A binder for this site on tRNA-specific adenosine deaminase 2 from Pancrustacea has to cover a chemically mixed surface, where nonpolar side chains on helices and loops lie among amides and charges. Burying the nonpolar groups is favorable, but any polar group buried with them loses its water and needs a new partner. The starting design is a 64-residue helical minibinder that the model cannot place on the target with confidence. All structures and outcomes here are model predictions, untested by experiment.

Target sequence: MDWSIYMNKSLNLAKEALKAGEVPVGCIFVDNDGNILASGRNTVNETKNATRHAEINCIDIIIEDGLLEKLSTITVVVTVEPCIMCAAMLTNIGCTKIIYGCANDRFGGCGTVLMVPGLEKLKVQGDFYGNQSMDLLKQFYKGQNPNAPKNKVKRKAIKL

Starting design: MRLSDVLQEAFQEAKEQGLSPIERHFAVALRFIEFLKSRPDYQEFFDNFEEMEEAFEELFEKYQ

Structure prediction before any mutation:
């Protein structure tokens, strides 16, 4: 299976997040047959919910679509290393593999800050299109958030 | 209650308790495990809940 096709789809979702004034993270859940079962981007700022990372939004889609039995077949393709929260959740739902782009220096749960319990049972591949992922993050932190109040002091990105 | 609402509640409680950003990640992860344990439809996928909780609590103390 050519994972570059799927990472490019996640990068396009990350670009959508950037345009929407969000931290540019995109994520897809792919089954063993190559079907995309869920796709999502970061929506923390627009929902005012610090837990609305791309991965959580994908999990919500799987739950809403009644696809819980497929979770054990999922490969997660995400542009940025899952944070501790997301890595813990992905491990606990039983996905088989995580492919991520750039490291998450502040909260990375797949090896950068720590490795969440149970992650050793999964295959994890990092630094896959990592430069492209990092370039999007750099753009977000340098630029104005399009959804931010125009007359107010720019806020830092919401941390978990 | 949706999963994301449960997690947001845990995040806000941890923030109000004065937990650090890293500690909040652990608090939310532990609440996620508790959420799964409360649901019969998930229990067949997660037969090692106590082991997972102990592992997260050990990490939490390490990063305090």
């Amino acid at each position: 299976m050519d994972w570059s096709i799927y990472m490019n789809k996640s990068l396009n979702l990350a670009k959508e997040a950037l345009k929407a004034g969000e931290v540019p993270v995109g994520c897809i859940f792919v089954d063993n047959d190559g079907n995309i079962l869920a796709s999502g981007r970061n929506t923390v700022n627009e929902t005012k919910n610090a837990t609305r990372h791309a991965e959580i939004n994908c999990i919500d889609i799987i739950i809403e679509d009644g696809l819980l039995e497929k979770l054990s077949t999922i490969t997660v393709v995400v542009t940025v290393e899952p944070c501790i929260m997301c890595a813990a959740m992905l491990t606990n739902i039983g996905c088989t593999k995580i492919i991520y782009g750039c490291a998450n220096d502040r909260f990375g749960g797949c090896g950068t800050v720590l490795m969440v319990p149970g992650l050793e049972k999964l295959k994890v591949q990092g630094d896959f299109y990592g430069n492209q992922s990092m370039d999007l993050l750099k753009q977000f932190y340098k630029g104005q958030n399009p959804n931010a109040p125009k007359n107010k002091v720019k806020r830092k990105a919401i941390k978990l | 209650m949706r999963l994301s609402d449960v997690l947001q509640e845990a995040f806000q409680e941890a923030k109000e308790q004065g937990l650090s950003p890293i500690e909040r990640h652990f608090a939310v992860a532990l609440r996620f495990i508790e959420f799964l344990k409360s649901r019969p439809d998930y229990q067949e996928f997660f037969d090692n809940f106590e082991e997972m909780e102990e592992a997260f609590e050990e990490l939490f103390e390490k990063y305090q």

Each trial makes one or more replacements in the best design so far, and they are carried forward only where stated.

From what the model says, F32->K, in the binder's second helix, likely diminishes binding. An aromatic ring gives way to a flexible, charged chain that is costly to bury. Neither version has a reliable placement on the target, however, so no particular contact explains the result.

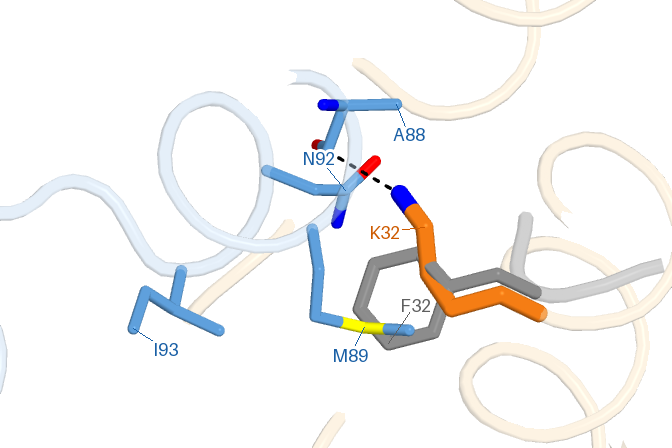
Binder replacement F32->K near target A88, M89, N92 and I93, with the old side chain gray, the new one orange and target residues blue. Each close-up shows one of several predicted models, with close polar atoms joined by dashes; the description keeps to bonds found in a majority of the models.

H25->W, when placed in the same helix of the starting design, leaves predicted binding about where it was. The binder's position remains uncertain with either ring, so the trial says little about what this position needs.

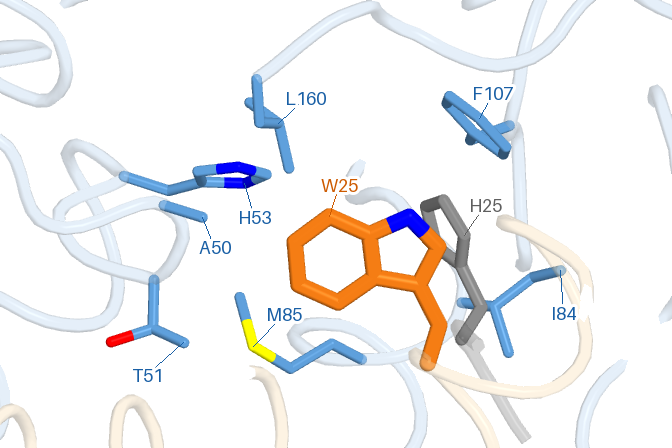
Binder replacement H25->W with target T51, I84, M85, F107 and L160.

Judged against the starting design, F56->L confers improved predicted binding and is carried forward. The binder now has a credible placement, with L56 of its third helix resting against target A88 and P117. Leucine keeps the position nonpolar and may fit these small side chains more easily than a broad, rigid ring does.

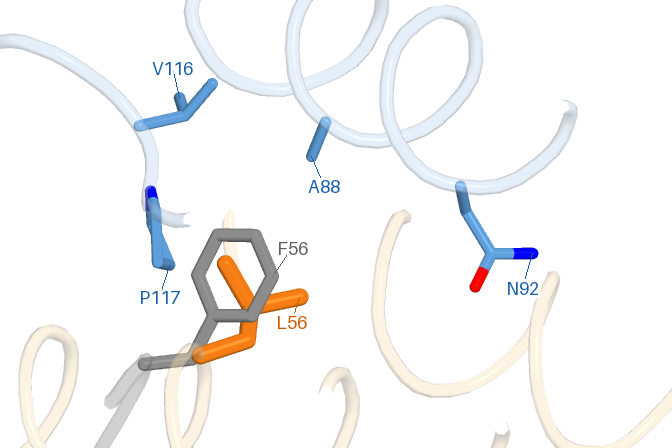
Binder replacement F56->L with target A88, N92, V116 and P117.

The modelled interface after A55->G is plausibly as stable as before. The alanine methyl group in the third helix lies against target P117, which glycine only grazes. Binder E51 gains a salt bridge to target K121, possibly offsetting that small loss.

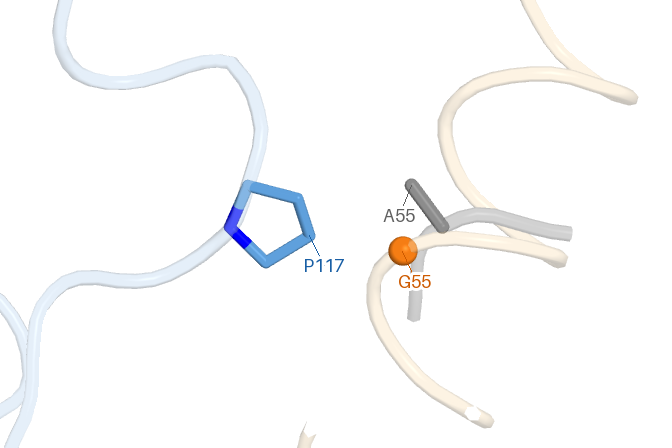
Binder replacement A55->G beside target P117.

According to the model, L7->W likely diminishes binding. Leucine in the first helix sits against target T51 and M89, whereas with tryptophan the binder can no longer be placed reliably. The indole is probably too bulky for this space.

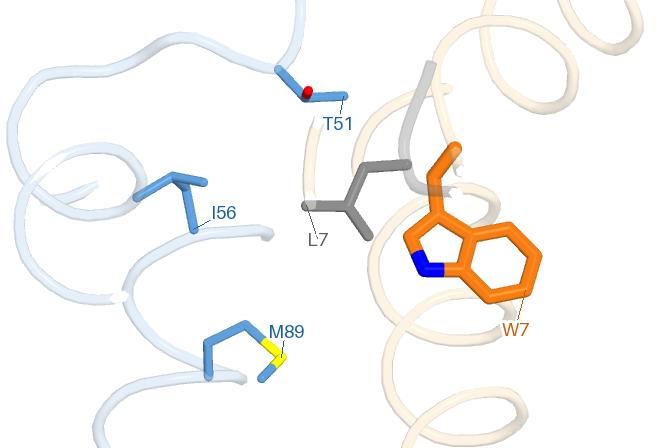
Binder replacement L7->W with target T51, I56 and M89.

L7->V/F32->Y, when placed in the best design so far, shifts predicted binding unfavorably. Binder L7 and F32 both meet target M89, with L7 also touching T51 and F32 touching I93, and the double replacement leaves the placement uncertain. Valine may fall short of its partners, or the tyrosine hydroxyl may be unwelcome in nonpolar surroundings. The trial cannot separate these possibilities.

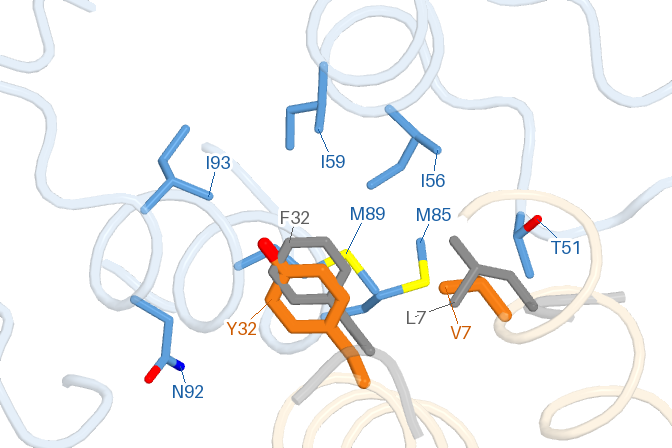
Binder replacements L7->V/F32->Y with target T51, I56, M89 and I93.

Judged against the best design so far, M52->N confers greatly improved predicted binding and is kept. Methionine in the third helix lies against target T91, while the shorter asparagine contacts target N92 and hydrogen-bonds to it. Binder L7 also gains contact with target I56. An amide is a natural partner for another amide, although the gain may owe as much to a better seating of the whole binder.

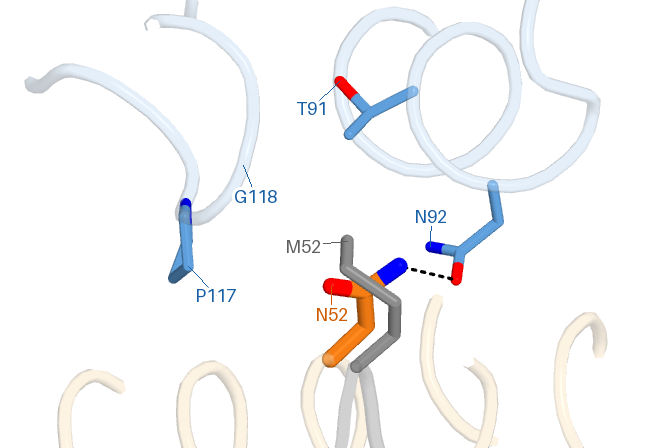
Binder replacement M52->N with target T91, N92, P117 and G118.

The modelled interface after R24->I/E58->K is plausibly more stable, and both replacements are carried forward. Arginine in the second helix has no lasting target contact, but isoleucine meets I158 and L160 at the target's C-terminal end. Binder F11, K15 and P21 also gather around target I158, while binder Q8 loses a hydrogen bond to the target A50 backbone and binder I22 leaves target F107. Position 58, in the third helix, makes no steady contact in either form. The new nonpolar cluster is an attractive explanation, but neither replacement is tested alone.

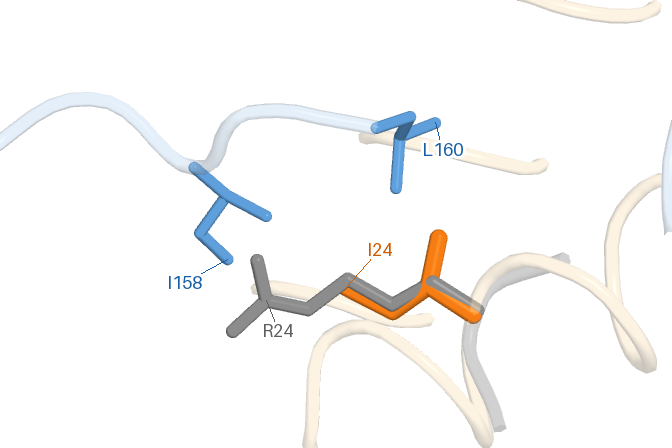
Binder replacement R24->I with target I158 and L160.

From what the model says, I22->M likely has no effect on binding. Methionine in the second helix preserves the contact with target I84 and extends to F107, and binder F46 picks up target L71. The added contacts bring no clear benefit, suggesting that either nonpolar chain serves here.

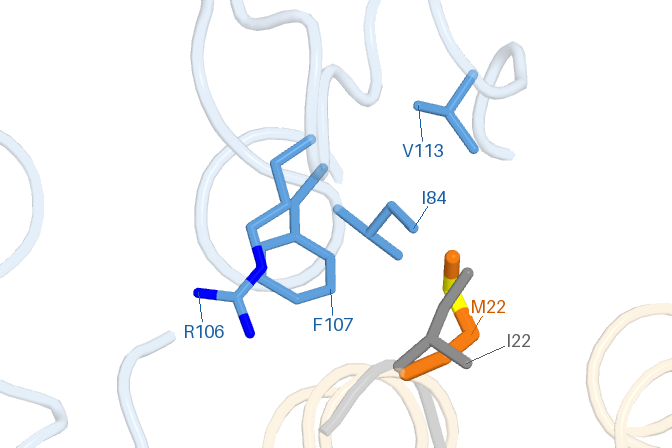
Binder replacement I22->M with target I84, R106, F107 and V113.

F46->N, placed in the loop before the binder's third helix, leaves predicted binding essentially unchanged. Phenylalanine covers target N92 and I93, while asparagine only brushes T91 and G94. The hydrogen bond from binder N52 to target N92 disappears, but binder F49 meets that residue and binder R2 forms a salt bridge with target D60. The ring thus appears dispensable.

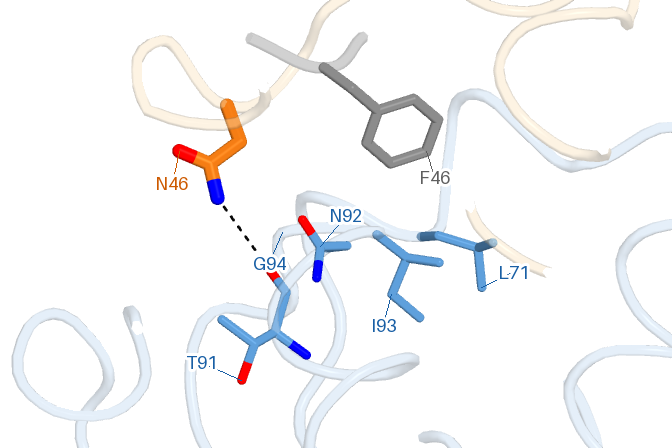
Binder replacement F46->N with target T91, N92, I93 and G94.

Compared with the best design so far, H25->Y confers diminished predicted binding. Histidine sits among target C83, I84, M85, F107 and L160, and tyrosine keeps these neighbors except L160. Binder K15 and P21 lose target I158, and binder L7 loses target I56, despite new contacts from binder F11, F49 and L56. The longer side chain may displace the target's C-terminal end from the cluster around it.

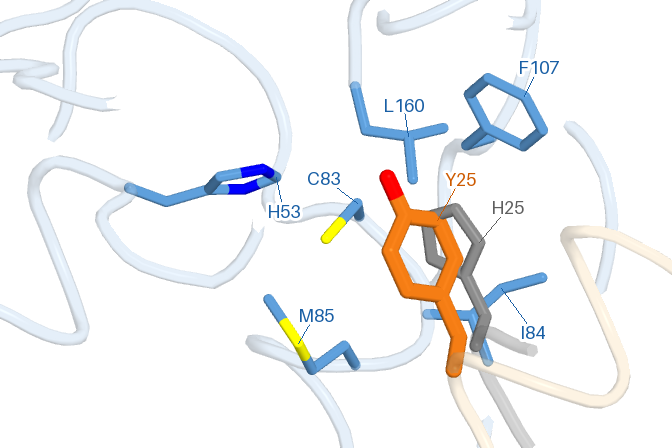
Binder replacement H25->Y with target C83, I84, M85, F107 and L160.

The modelled interface after I33->A is plausibly no more or less stable. Isoleucine in the second helix leans on target N92, which alanine scarcely reaches. Binder F32 and F49 take up contact with that residue, perhaps compensating, while binder L7 loses target I56.

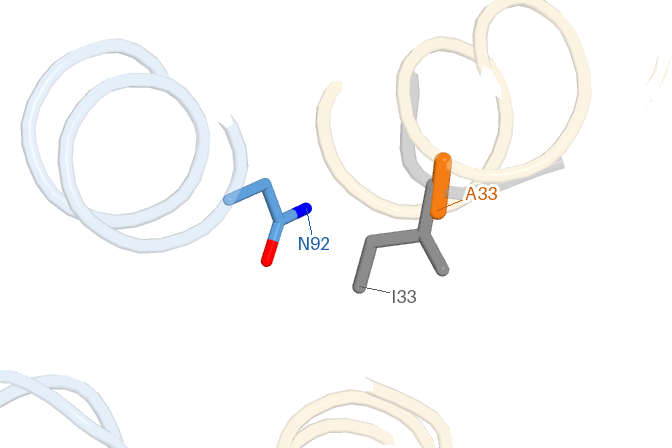
Binder replacement I33->A beside target N92.

According to the model, L56->I likely diminishes binding sharply. Both isomers touch target P117, so the local contact does not explain the difference. Farther away, binder F11, K15 and P21 all lose target I158, although binder Q8, I22 and F32 gain contacts. Isoleucine branches closer to the backbone and suits a helix less well, which may alter how the binder sits. Together with the phenylalanine result, this suggests that position 56 selects for shape as well as nonpolar character.

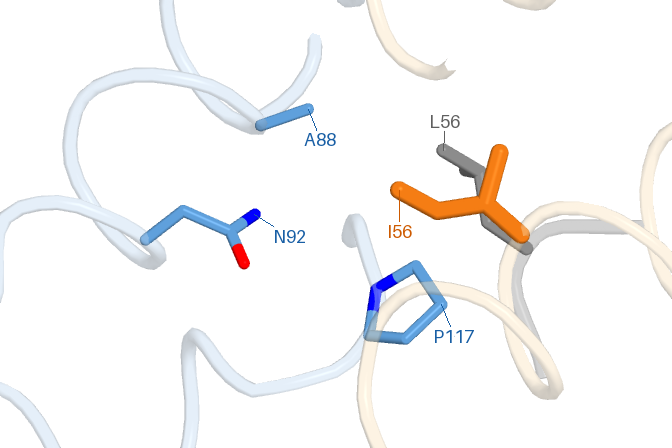
Binder replacement L56->I with target A88, N92 and P117.

Q8->Y, placed in the first helix, leaves predicted binding about where it was. Glutamine hydrogen-bonds to the backbone of target K48 and lies against N49, and tyrosine keeps only the latter contact. Binder F11, F35 and F46 gain contacts with target T51, I63 and G94, respectively, which may balance the lost bond.

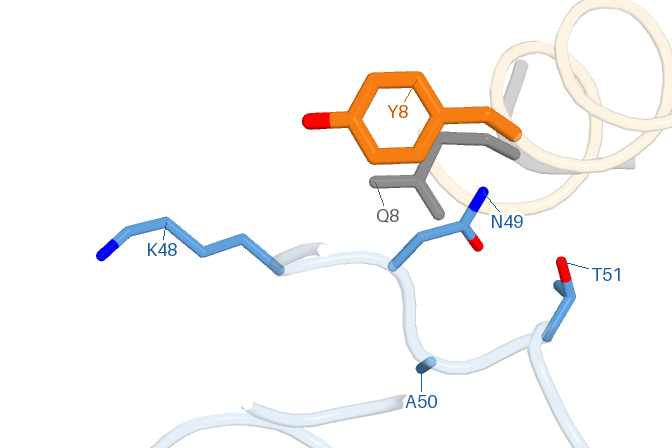
Binder replacement Q8->Y with target K48, N49, A50 and T51.

Judged against the best design so far, I22->S/Y42->F confers greatly diminished predicted binding. In the binder's loop, phenylalanine at 42 touches target I63 and L68 just as tyrosine does. Serine at 22 gives up target I84 and only skims F107, and binder F11, K15 and P21 lose target I158. A small polar group in place of nonpolar bulk is the likelier cause, particularly since methionine is tolerated there, but a role for the tyrosine hydroxyl cannot be excluded.

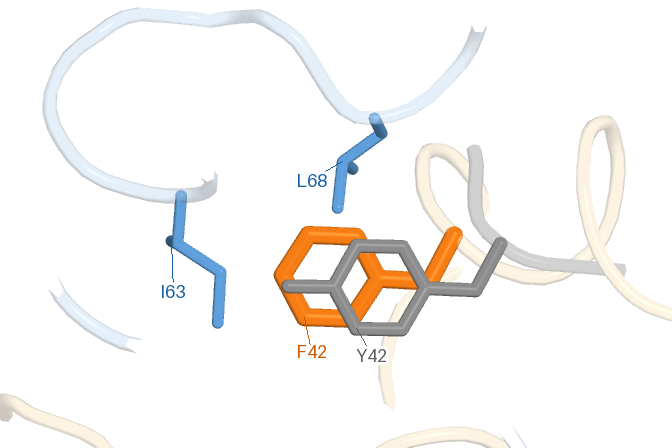
Binder replacement Y42->F with target I63 and L68.

The modelled interface after Q8->K is plausibly as stable as before. Like tyrosine, lysine stays against target N49 without bonding to the K48 backbone, and binder L7 loses target I56. With amide, aromatic and charged side chains faring alike, that hydrogen bond appears to contribute little.

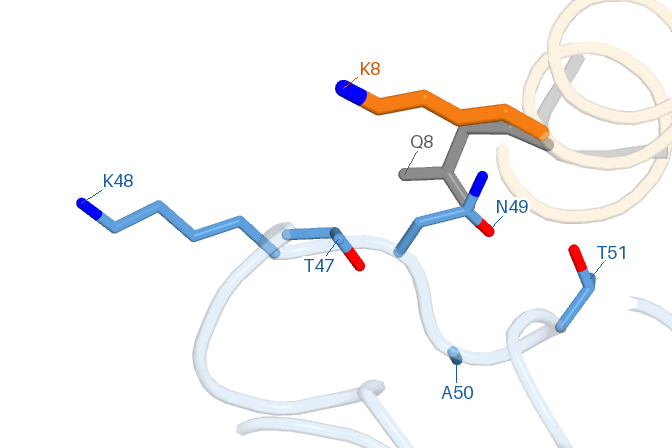
Binder replacement Q8->K with target K48, N49, A50 and T51.

From what the model says, F11->L likely makes little difference to binding. Phenylalanine in the first helix spans target A50, I158 and L160, whereas leucine settles against A50 and T51. Binder P21 also loses target I158. Some of the contact with the target's C-terminal end can apparently be traded for contact nearby.

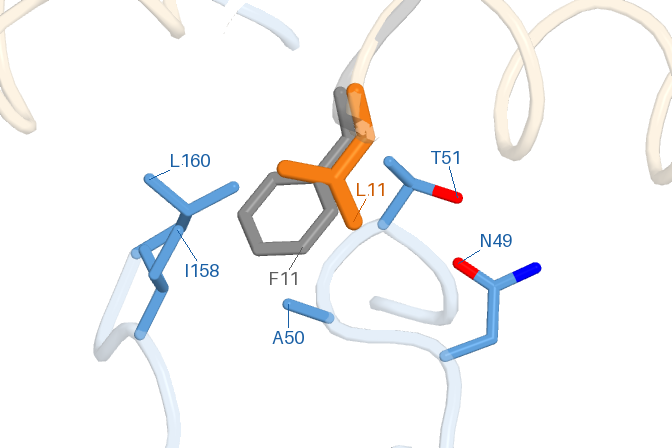
Binder replacement F11->L with target A50, T51, I158 and L160.

I33->V, when placed in the best design so far, produces no clear shift in predicted binding. Like alanine, valine makes only slight contact with target N92. Binder F46 gains target L68 and L71, and binder L56 exchanges target P117 for A88. Position 33 seems to need little bulk.

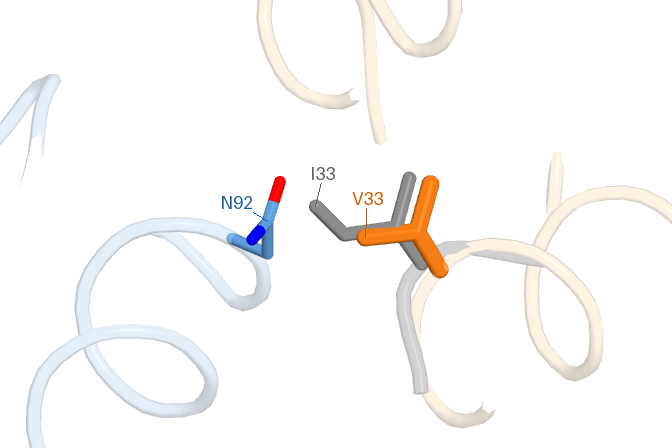
Binder replacement I33->V beside target N92.

Measured against the best design so far, F46->P confers improved predicted binding and is kept. Phenylalanine lies on target N92 and I93, and proline shifts to I93 and G94. Binder I22, F35 and R39 gain target F107, I63 and L68, respectively. Binder F26 loses target L114, binder F45 loses target E69, and the hydrogen bond from binder N52 to target N92 is lost. Since asparagine at 46 is neutral, removing the ring is probably not enough, and proline may help by restraining the loop in a useful shape.

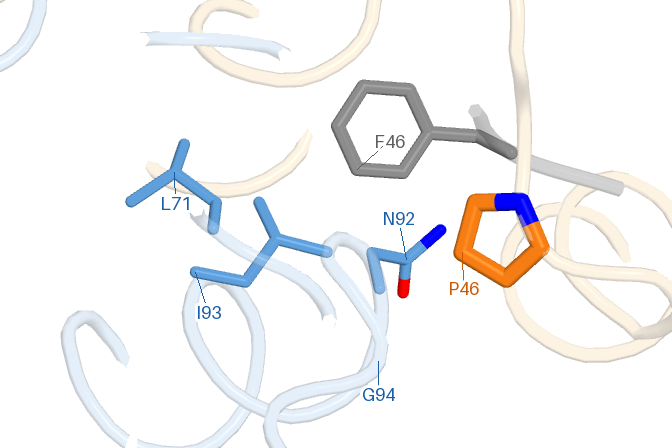
Binder replacement F46->P with target L71, N92, I93 and G94.

The best design overall carries R24->I/F46->P/M52->N/F56->L/E58->K. Its predicted binding is far better than that of the starting design, and its interface is modelled with confidence.

Final design: MRLSDVLQEAFQEAKEQGLSPIEIHFAVALRFIEFLKSRPDYQEFPDNFEENEEALEKLFEKYQ

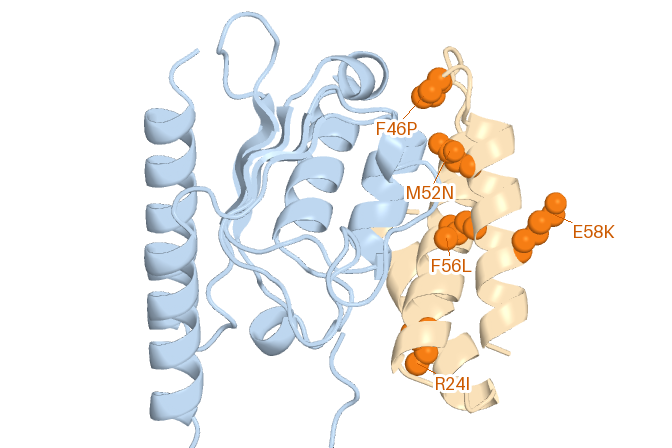
The final complex, with the target pale blue, the binder pale orange and side chains that differ from the start as orange spheres.

The predictions favor a mainly nonpolar interface with closely fitted side chains. Binder L7 lies against target T51, I56 and M89, and binder F32 against target I59, M89 and I93. Binder H25 occupies the site around target I84, M85 and F107, with a nonpolar chain, isoleucine or methionine, nearby at 22. Binder F11, K15 and I24 hold the target's C-terminal end, although leucine also serves at 11 and I24 is tested only together with K58. Near target A88 and P117, leucine is the preferred residue at binder position 56.

Near target N92 and I93, the predictions favor asparagine over methionine at binder position 52 and proline at 46. N52 has no steady target contact in the final model, so its hydrogen bond appears optional. Binder S4 supplies hydrogen bonds to target N49, R52 and D60, and binder R2 and E51 form salt bridges with target E64 and K121, but these positions are not varied. Binder positions 8, 33 and 55 tolerate the replacements tried.

The predictions disfavor tryptophan at binder position 7, tyrosine at 25, lysine at 32, and phenylalanine or isoleucine at 56. They also disfavor the pairs L7->V/F32->Y and I22->S/Y42->F, each of which puts a hydroxyl group where a nonpolar side chain meets the target.